# A nanobody against a Chloroflexota peptidase A2 domain-containing protein

We start with a 112-residue nanobody that sits against a short helix and the neighbouring strands and loops of its target, a peptidase A2 domain-containing protein from Chloroflexota. Nothing here is measured: the structures are computed, and each change in binding reflects how a prediction rates that variant's interface.

Target sequence: MSVTFAYDATYPGPALPVLEFIIAATDAEQAQTVVGLVDSGADGTLIPAAILHAIGARKIDEAWARTVSGERYPVSIFVVTLTIGDYTLPDVELLANDRTDEIIVGRDVLNQLIVTLNGPAALLEVSA

Starting nanobody: EVQLVESGGGLVQAGGSLRLSCVASGITISNDILAWYRQPPGNERDWVATILYERISYADSVKGRFTVSRDNAKNTLYLQMNSLEPEDTATYYCWDAKANIWGQGTLVTVSS

Computed backbone of the complex, before any changes:
Amino acid sequence: MSVTFAYDATYPGPALPVLEFIIAATDAEQAQTVVGLVDSGADGTLIPAAILHAIGARKIDEAWARTVSGERYPVSIFVVTLTIGDYTLPDVELLANDRTDEIIVGRDVLNQLIVTLNGPAALLEVSA
Amino acid sequence: EVQLVESGGGLVQAGGSLRLSCVASGITISNDILAWYRQPPGNERDWVATILYERISYADSVKGRFTVSRDNAKNTLYLQMNSLEPEDTATYYCWDAKANIWGQGTLVTVSS
């Protein structure tokens, strides 16, 4: 089975490949549907801390990240469940983004899926 | 057609208070994750607080001084800022996570 998402054409540059997913804490009582940029250049998935705090996601660790200027800063690692169409990824460990609203779906998630970028149709398909 | 509009910013002396408003139109915000962010001059945007239903969380730097509330009848998010310090000087933005939209921001200047 597959699910299809339209690119984000509201971006002022070339339309962005995005996917919609549900993010939830372990108990799933407080979940949110969000839209994230599909970024195969990103090692890990980034979720704004505002979202992670709001759904009550459990913090499990800390790590170091770098700004574009090279300064290091601590980031928190949270555990969540992600649902993309009918595909559920339990126990995803992802980085909190305290700085911006960016929702980035990186290779930690993408490598668990078959993702097709159909540029001429401006559609992204998830199968697997 | 979907907008968030912040207001209530201004100049205030240290130790003072301000209440910011964020009025939503084109969407109903009662069930969304909403957040306040701030961007100090020349710096990156920082998370301040978030609300989802009854769950409210604050950045450590503002705990005990800032309070988030929501009026669903007015489709409005509030930020009550007390005991303001010069370090609180920033443009304050509201954000709706589901729609992934920002307001235009409202400037708060805290003088010493």

Numbering runs sequentially along each chain, without an antibody scheme. The target's helix, Ala50 to Ile55, meets all three CDR loops and the binder's framework residues Tyr37 and Trp47. On one flank, binder Ile33 makes a backbone hydrogen bond to target Gln32. On the other, binder Trp102 hydrogen-bonds to target Asp101, and binder Glu44 forms a salt bridge with target Arg99.

Each mutant carries one swap in the best nanobody so far, which we call the parent sequence.

## 1. R55P

Binder Arg55, in CDR2, hydrogen-bonds to the target's Gln30 and Ala54 backbone, and rests against Ala54 and Gly56. Proline here is predicted to weaken binding severely. No reliable pose emerges. Proline restricts the backbone and lacks an amide hydrogen, so it may distort the loop.

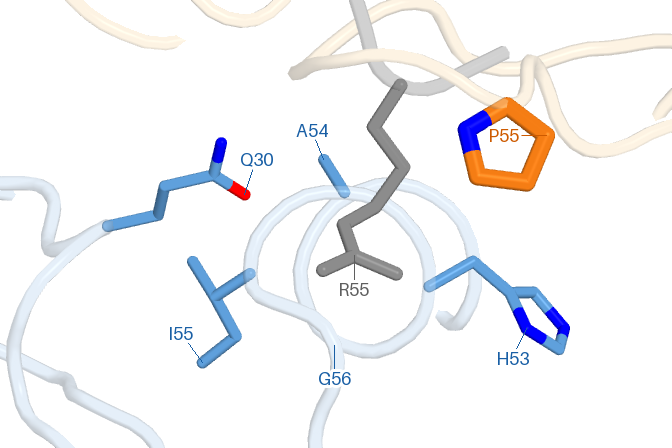
R55P laid onto the parent's pose near target Gln30 and His53 to Gly56, with the old side chain gray, the new one orange and target residues blue. Only one of the repeated predictions is pictured each time, with dashes for its possible hydrogen bonds; the text counts only contacts that most of the models share.

## 2. I33D

In CDR1, binder Ile33 lies against target Gln32, Ile51 and Ala54. Swapping it for aspartate is expected to reduce affinity sharply. The nanobody can no longer be placed with confidence, plausibly because burying a charge against this nonpolar patch is costly.

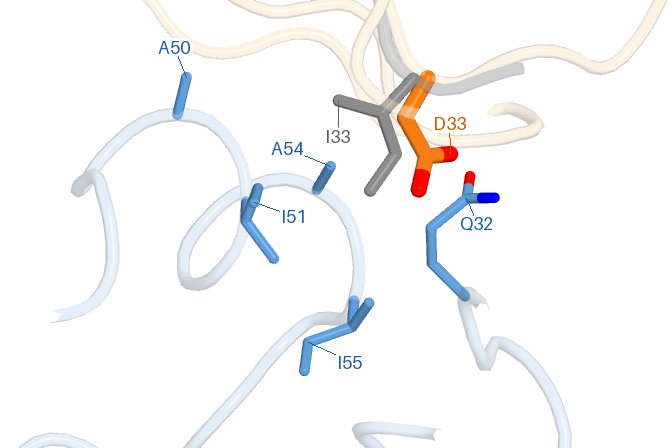
I33D laid onto the parent's pose, beside target Gln32, Ile51 and Ala54.

## 3. T50A

Binder Thr50, in CDR2, touches target Ala50 and Ala54 and hydrogen-bonds to the backbone of the former. Alanine in its place is predicted to boost binding, and this mutant becomes the parent sequence.

The new methyl group touches only target Ala50. Meanwhile, binder Ser57 gains a hydrogen bond to the target's His53 backbone, and binder Arg55 loses its bond to Ala54. A smaller side chain may let CDR2 settle more comfortably on the helix, which could outweigh the lost bonds.

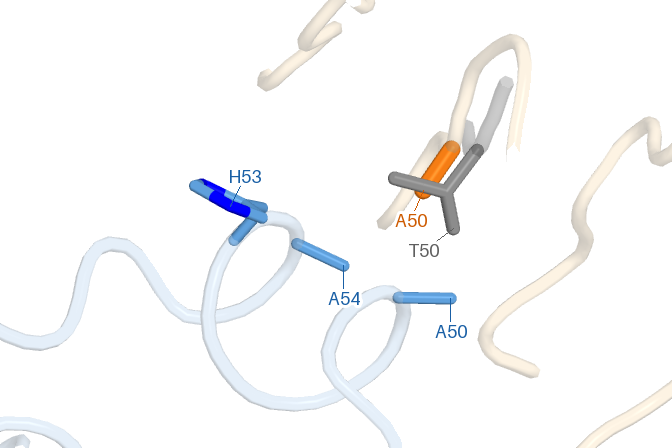
T50A facing target Ala50, His53 and Ala54.

## 4. I51M

Next door, the binder's Ile51 only grazes target Ala54. Methionine is predicted to be tolerated, with no real gain, so we keep the parent sequence. Its contact with Ala54 is just as faint, which fits a position that contributes little directly.

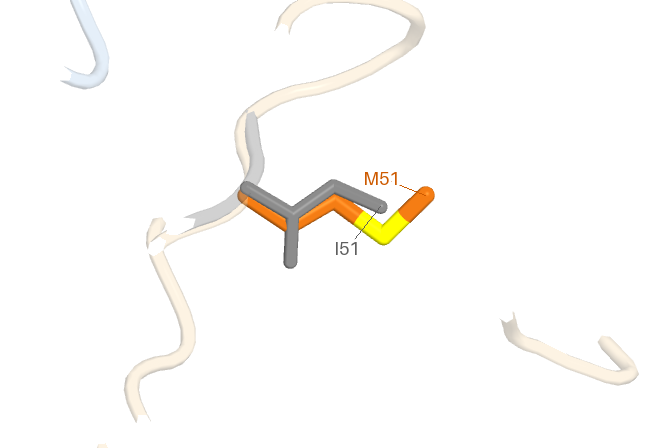
I51M, with no target residue near enough to be drawn.

## 5. I51L

Now the same isoleucine, still marginally in touch with target Ala54, becomes leucine. This swap is predicted to be highly damaging. Leucine grazes Ala54 too, so the contacts don't explain the result. Perhaps its branching fits poorly within the nanobody, where flexible methionine can adapt.

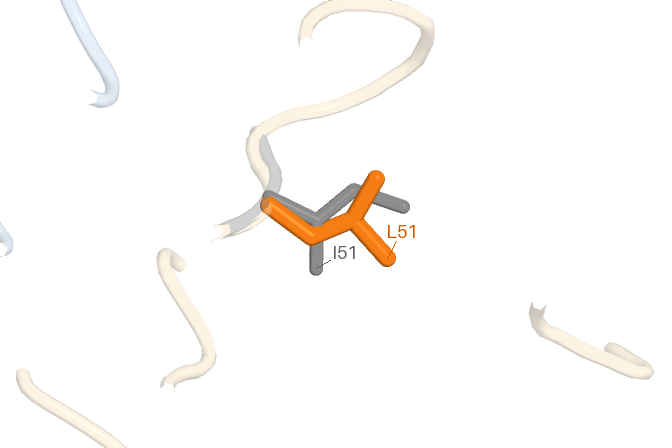
I51L, with no target residue within drawing distance.

## 6. Y53T

Binder Tyr53, in CDR2, leans on target Gln30. With threonine there, predicted binding stays about level, and the swap is not kept. Threonine hydrogen-bonds to Gln30, and binder Arg55 gains a bond to the target's His53 backbone. These polar contacts may simply offset the loss of the ring.

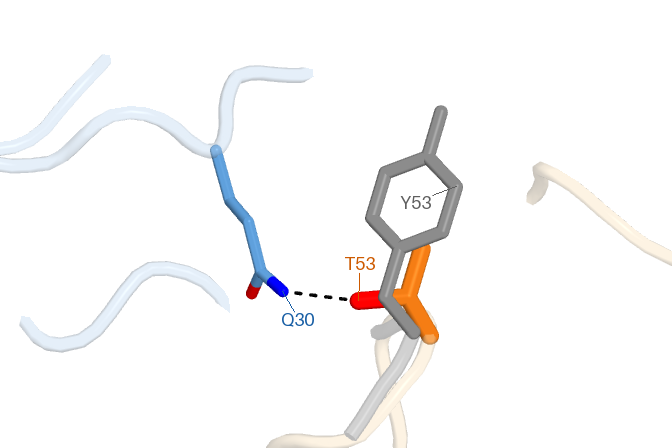
Y53T beside target Gln30.

## 7. Y53L

What if leucine replaces that tyrosine against target Gln30? Affinity is expected to remain much the same, so tyrosine stays. Leucine also rests on Gln30, suggesting that this contact needs neither a ring nor a hydroxyl.

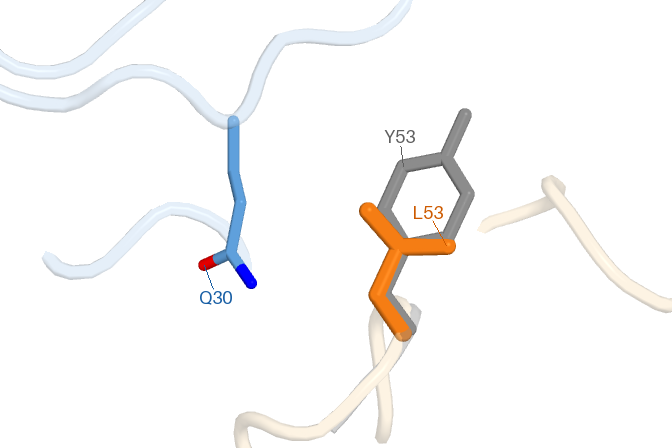
Y53L next to target Gln30.

## 8. I33V

We return to binder Ile33, nestled among target Gln32, Ile51 and Ala54, and shorten it by one carbon to valine. The swap is expected to enhance affinity, and it joins T50A in the parent sequence.

Valine keeps all three contacts and the backbone hydrogen bond to Gln32, while binder Ala97 now reaches Gln32 as well. A likely reading is that valine preserves the nonpolar fit while letting CDR3 come closer.

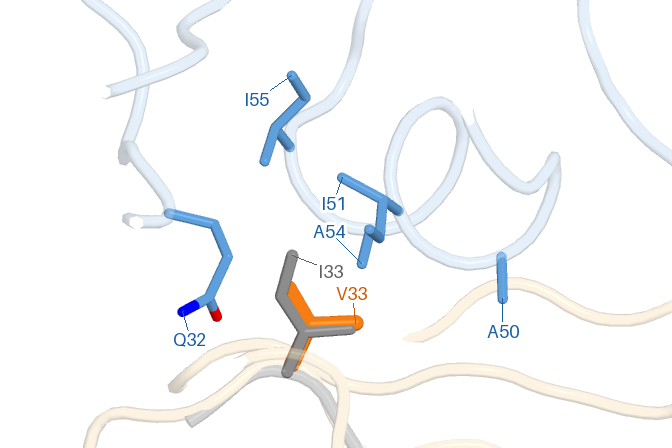
I33V among target Gln32, Ile51 and Ala54.

## 9. R55N

In the current parent sequence, binder Arg55 lies along target Ala54, Ile55 and Gly56. Asparagine is predicted to be tolerated without benefit, and we retain arginine. The new residue trades that packing for a hydrogen bond to the Ala54 backbone. The positive charge therefore looks dispensable, which supports a backbone explanation for proline's effect.

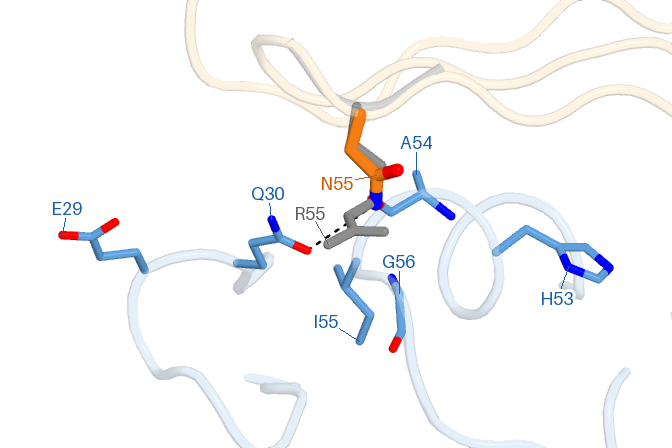
R55N near target Gln30, Ala54, Ile55 and Gly56.

## 10. K98Y

Over in CDR3, binder Lys98 just brushes target Gln32 and Thr33. Tyrosine leaves predicted binding essentially unchanged and is not carried forward. Yet it sits against Thr33 and hydrogen-bonds to target Glu20, while binder Asn100 gains a bond to the target's Asp101 backbone. Such bonds at the rim may do little more than replace bonds to water.

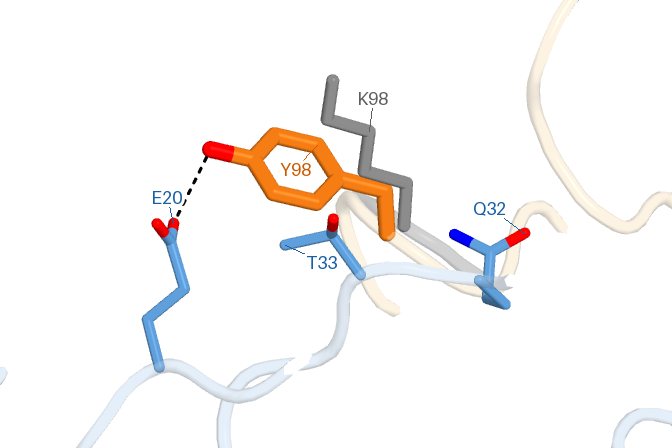
K98Y with target Glu20, Gln32 and Thr33.

## 11. D32Q

Binder Asp32, in CDR1, makes only glancing contact with target Gln32. A swap to glutamine is expected to have little effect on affinity, and the parent sequence stands. The contact remains slight, so the charge here probably matters little.

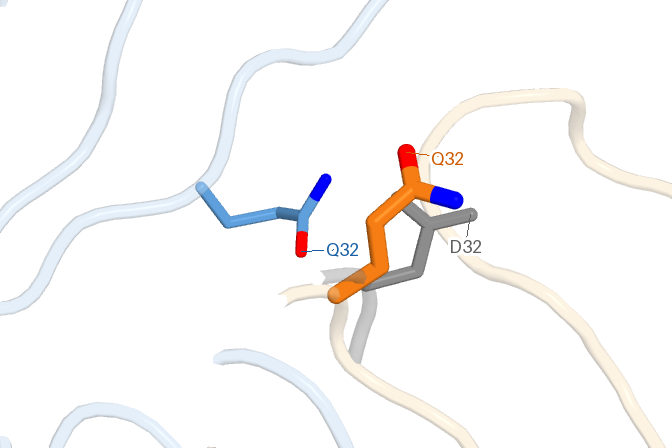
The binder's D32Q opposite the target's Gln32.

## 12. A97Y

Binder Ala97, in CDR3, sits against target Gln32 and Ile51. Tyrosine at this position is predicted to diminish binding greatly.

The ring reaches target Val34, Ile51 and Ile103, and the residue hydrogen-bonds to the Val35 backbone. But binder Val33 loses its backbone bond to target Gln32, and binder Leu52 comes away from target Gln30 and Ile55. The extra bulk seems to win local contacts by prying the other two loops out of place.

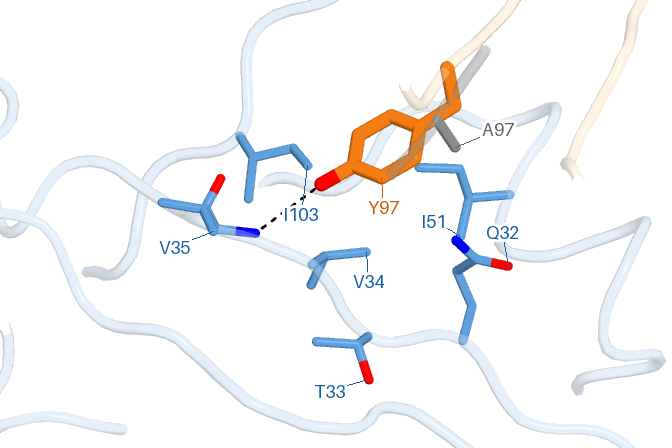
A97Y among target Gln32, Val34, Val35, Ile51 and Ile103.

## 13. V33H

Histidine now replaces binder Val33, which bonds through the backbone to target Gln32 and touches Gln32, Ile51 and Ala54. This is predicted to weaken binding drastically. The nanobody adopts a different pose, with histidine bonding to the target's Ala121 backbone and touching Ala122 and Leu123. The original site probably cannot accommodate a larger, polar ring.

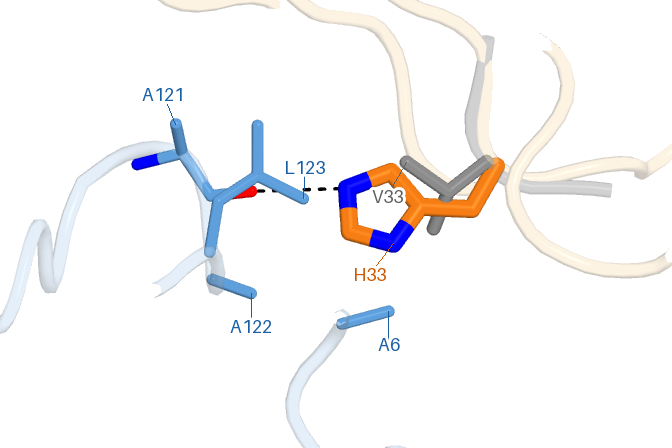
V33H with the parent laid onto the new pose, near target Ala121, Ala122 and Leu123.

## 14. Y53F

This mutant removes only the hydroxyl from binder Tyr53, the neighbour of target Gln30. The swap is predicted to be tolerated but brings no advantage, so the parent sequence is unchanged. Phenylalanine keeps the Gln30 contact, and like threonine and leucine it points to a permissive position.

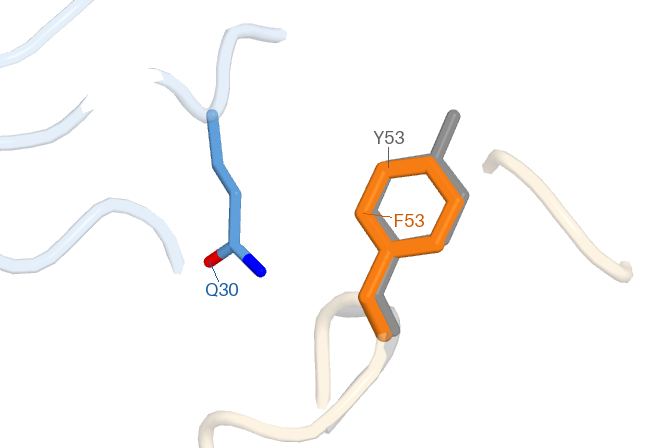
Y53F alongside target Gln30.

## 15. A50I

The binder's Ala50 touches the target's own Ala50 on the helix. Exchanging the binder residue for isoleucine is expected to reduce affinity steeply. We get no dependable pose to inspect. Still, alanine outperforms both threonine and isoleucine, which suggests that space is too tight for a branched side chain.

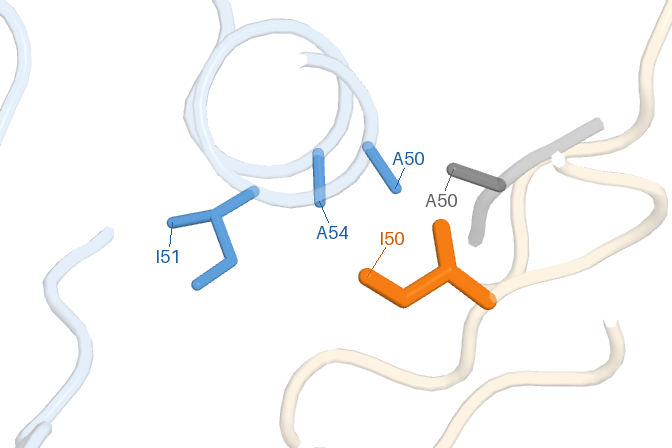
A50I near target Ala50, Ile51 and Ala54.

## 16. N100H

Binder Asn100, in CDR3, scarcely reaches target Asp101. Histidine is predicted to strengthen binding, and we carry it forward. It lies against Asp101 and hydrogen-bonds to both its side chain and its backbone. The ring probably offers the reach and geometry to engage this acidic residue alongside binder Trp102.

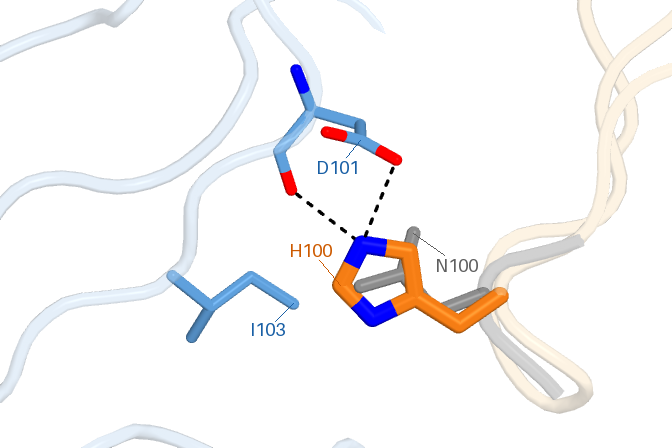
N100H with target Asp101 and Ile103.

## What this target wants from a binder

The best design is T50A + I33V + N100H. Its interface is confidently modelled, and it is predicted to bind far better than the starting nanobody.

Final sequence: EVQLVESGGGLVQAGGSLRLSCVASGITISNDVLAWYRQPPGNERDWVAAILYERISYADSVKGRFTVSRDNAKNTLYLQMNSLEPEDTATYYCWDAKAHIWGQGTLVTVSS

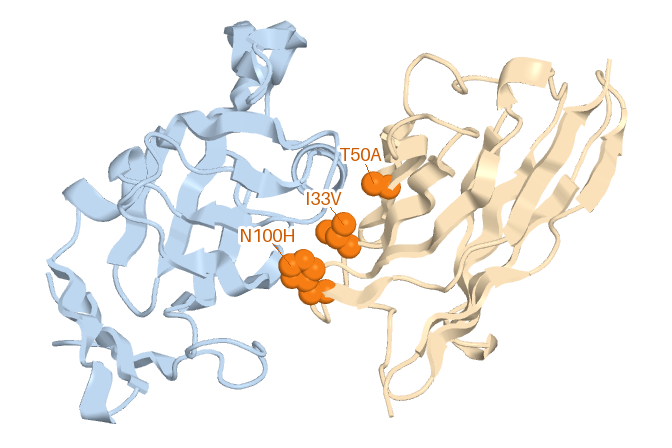
The final complex, with the target pale blue, the binder pale orange and the side chains that differ from the start as orange spheres.

The predictions favor compact, nonpolar binder residues against the target's helix: valine at 33 and alanine at 50 and 97. Around them, binder Tyr37, Trp47, Leu52, Ser57 and Trp95 complete the modelled grip, although none was varied. At target Asp101, they favor hydrogen-bonding rings, supplied by binder His100 and Trp102.

Binder positions 32, 53 and 98 accept the swaps tried, and 55 accepts asparagine, all without predicted gain. The predictions argue against aspartate or histidine at 33, bulk at 50 or 97, leucine at 51 and proline at 55. Above all, they favor keeping the three loops seated together on the helix, with added contacts that leave this fit intact.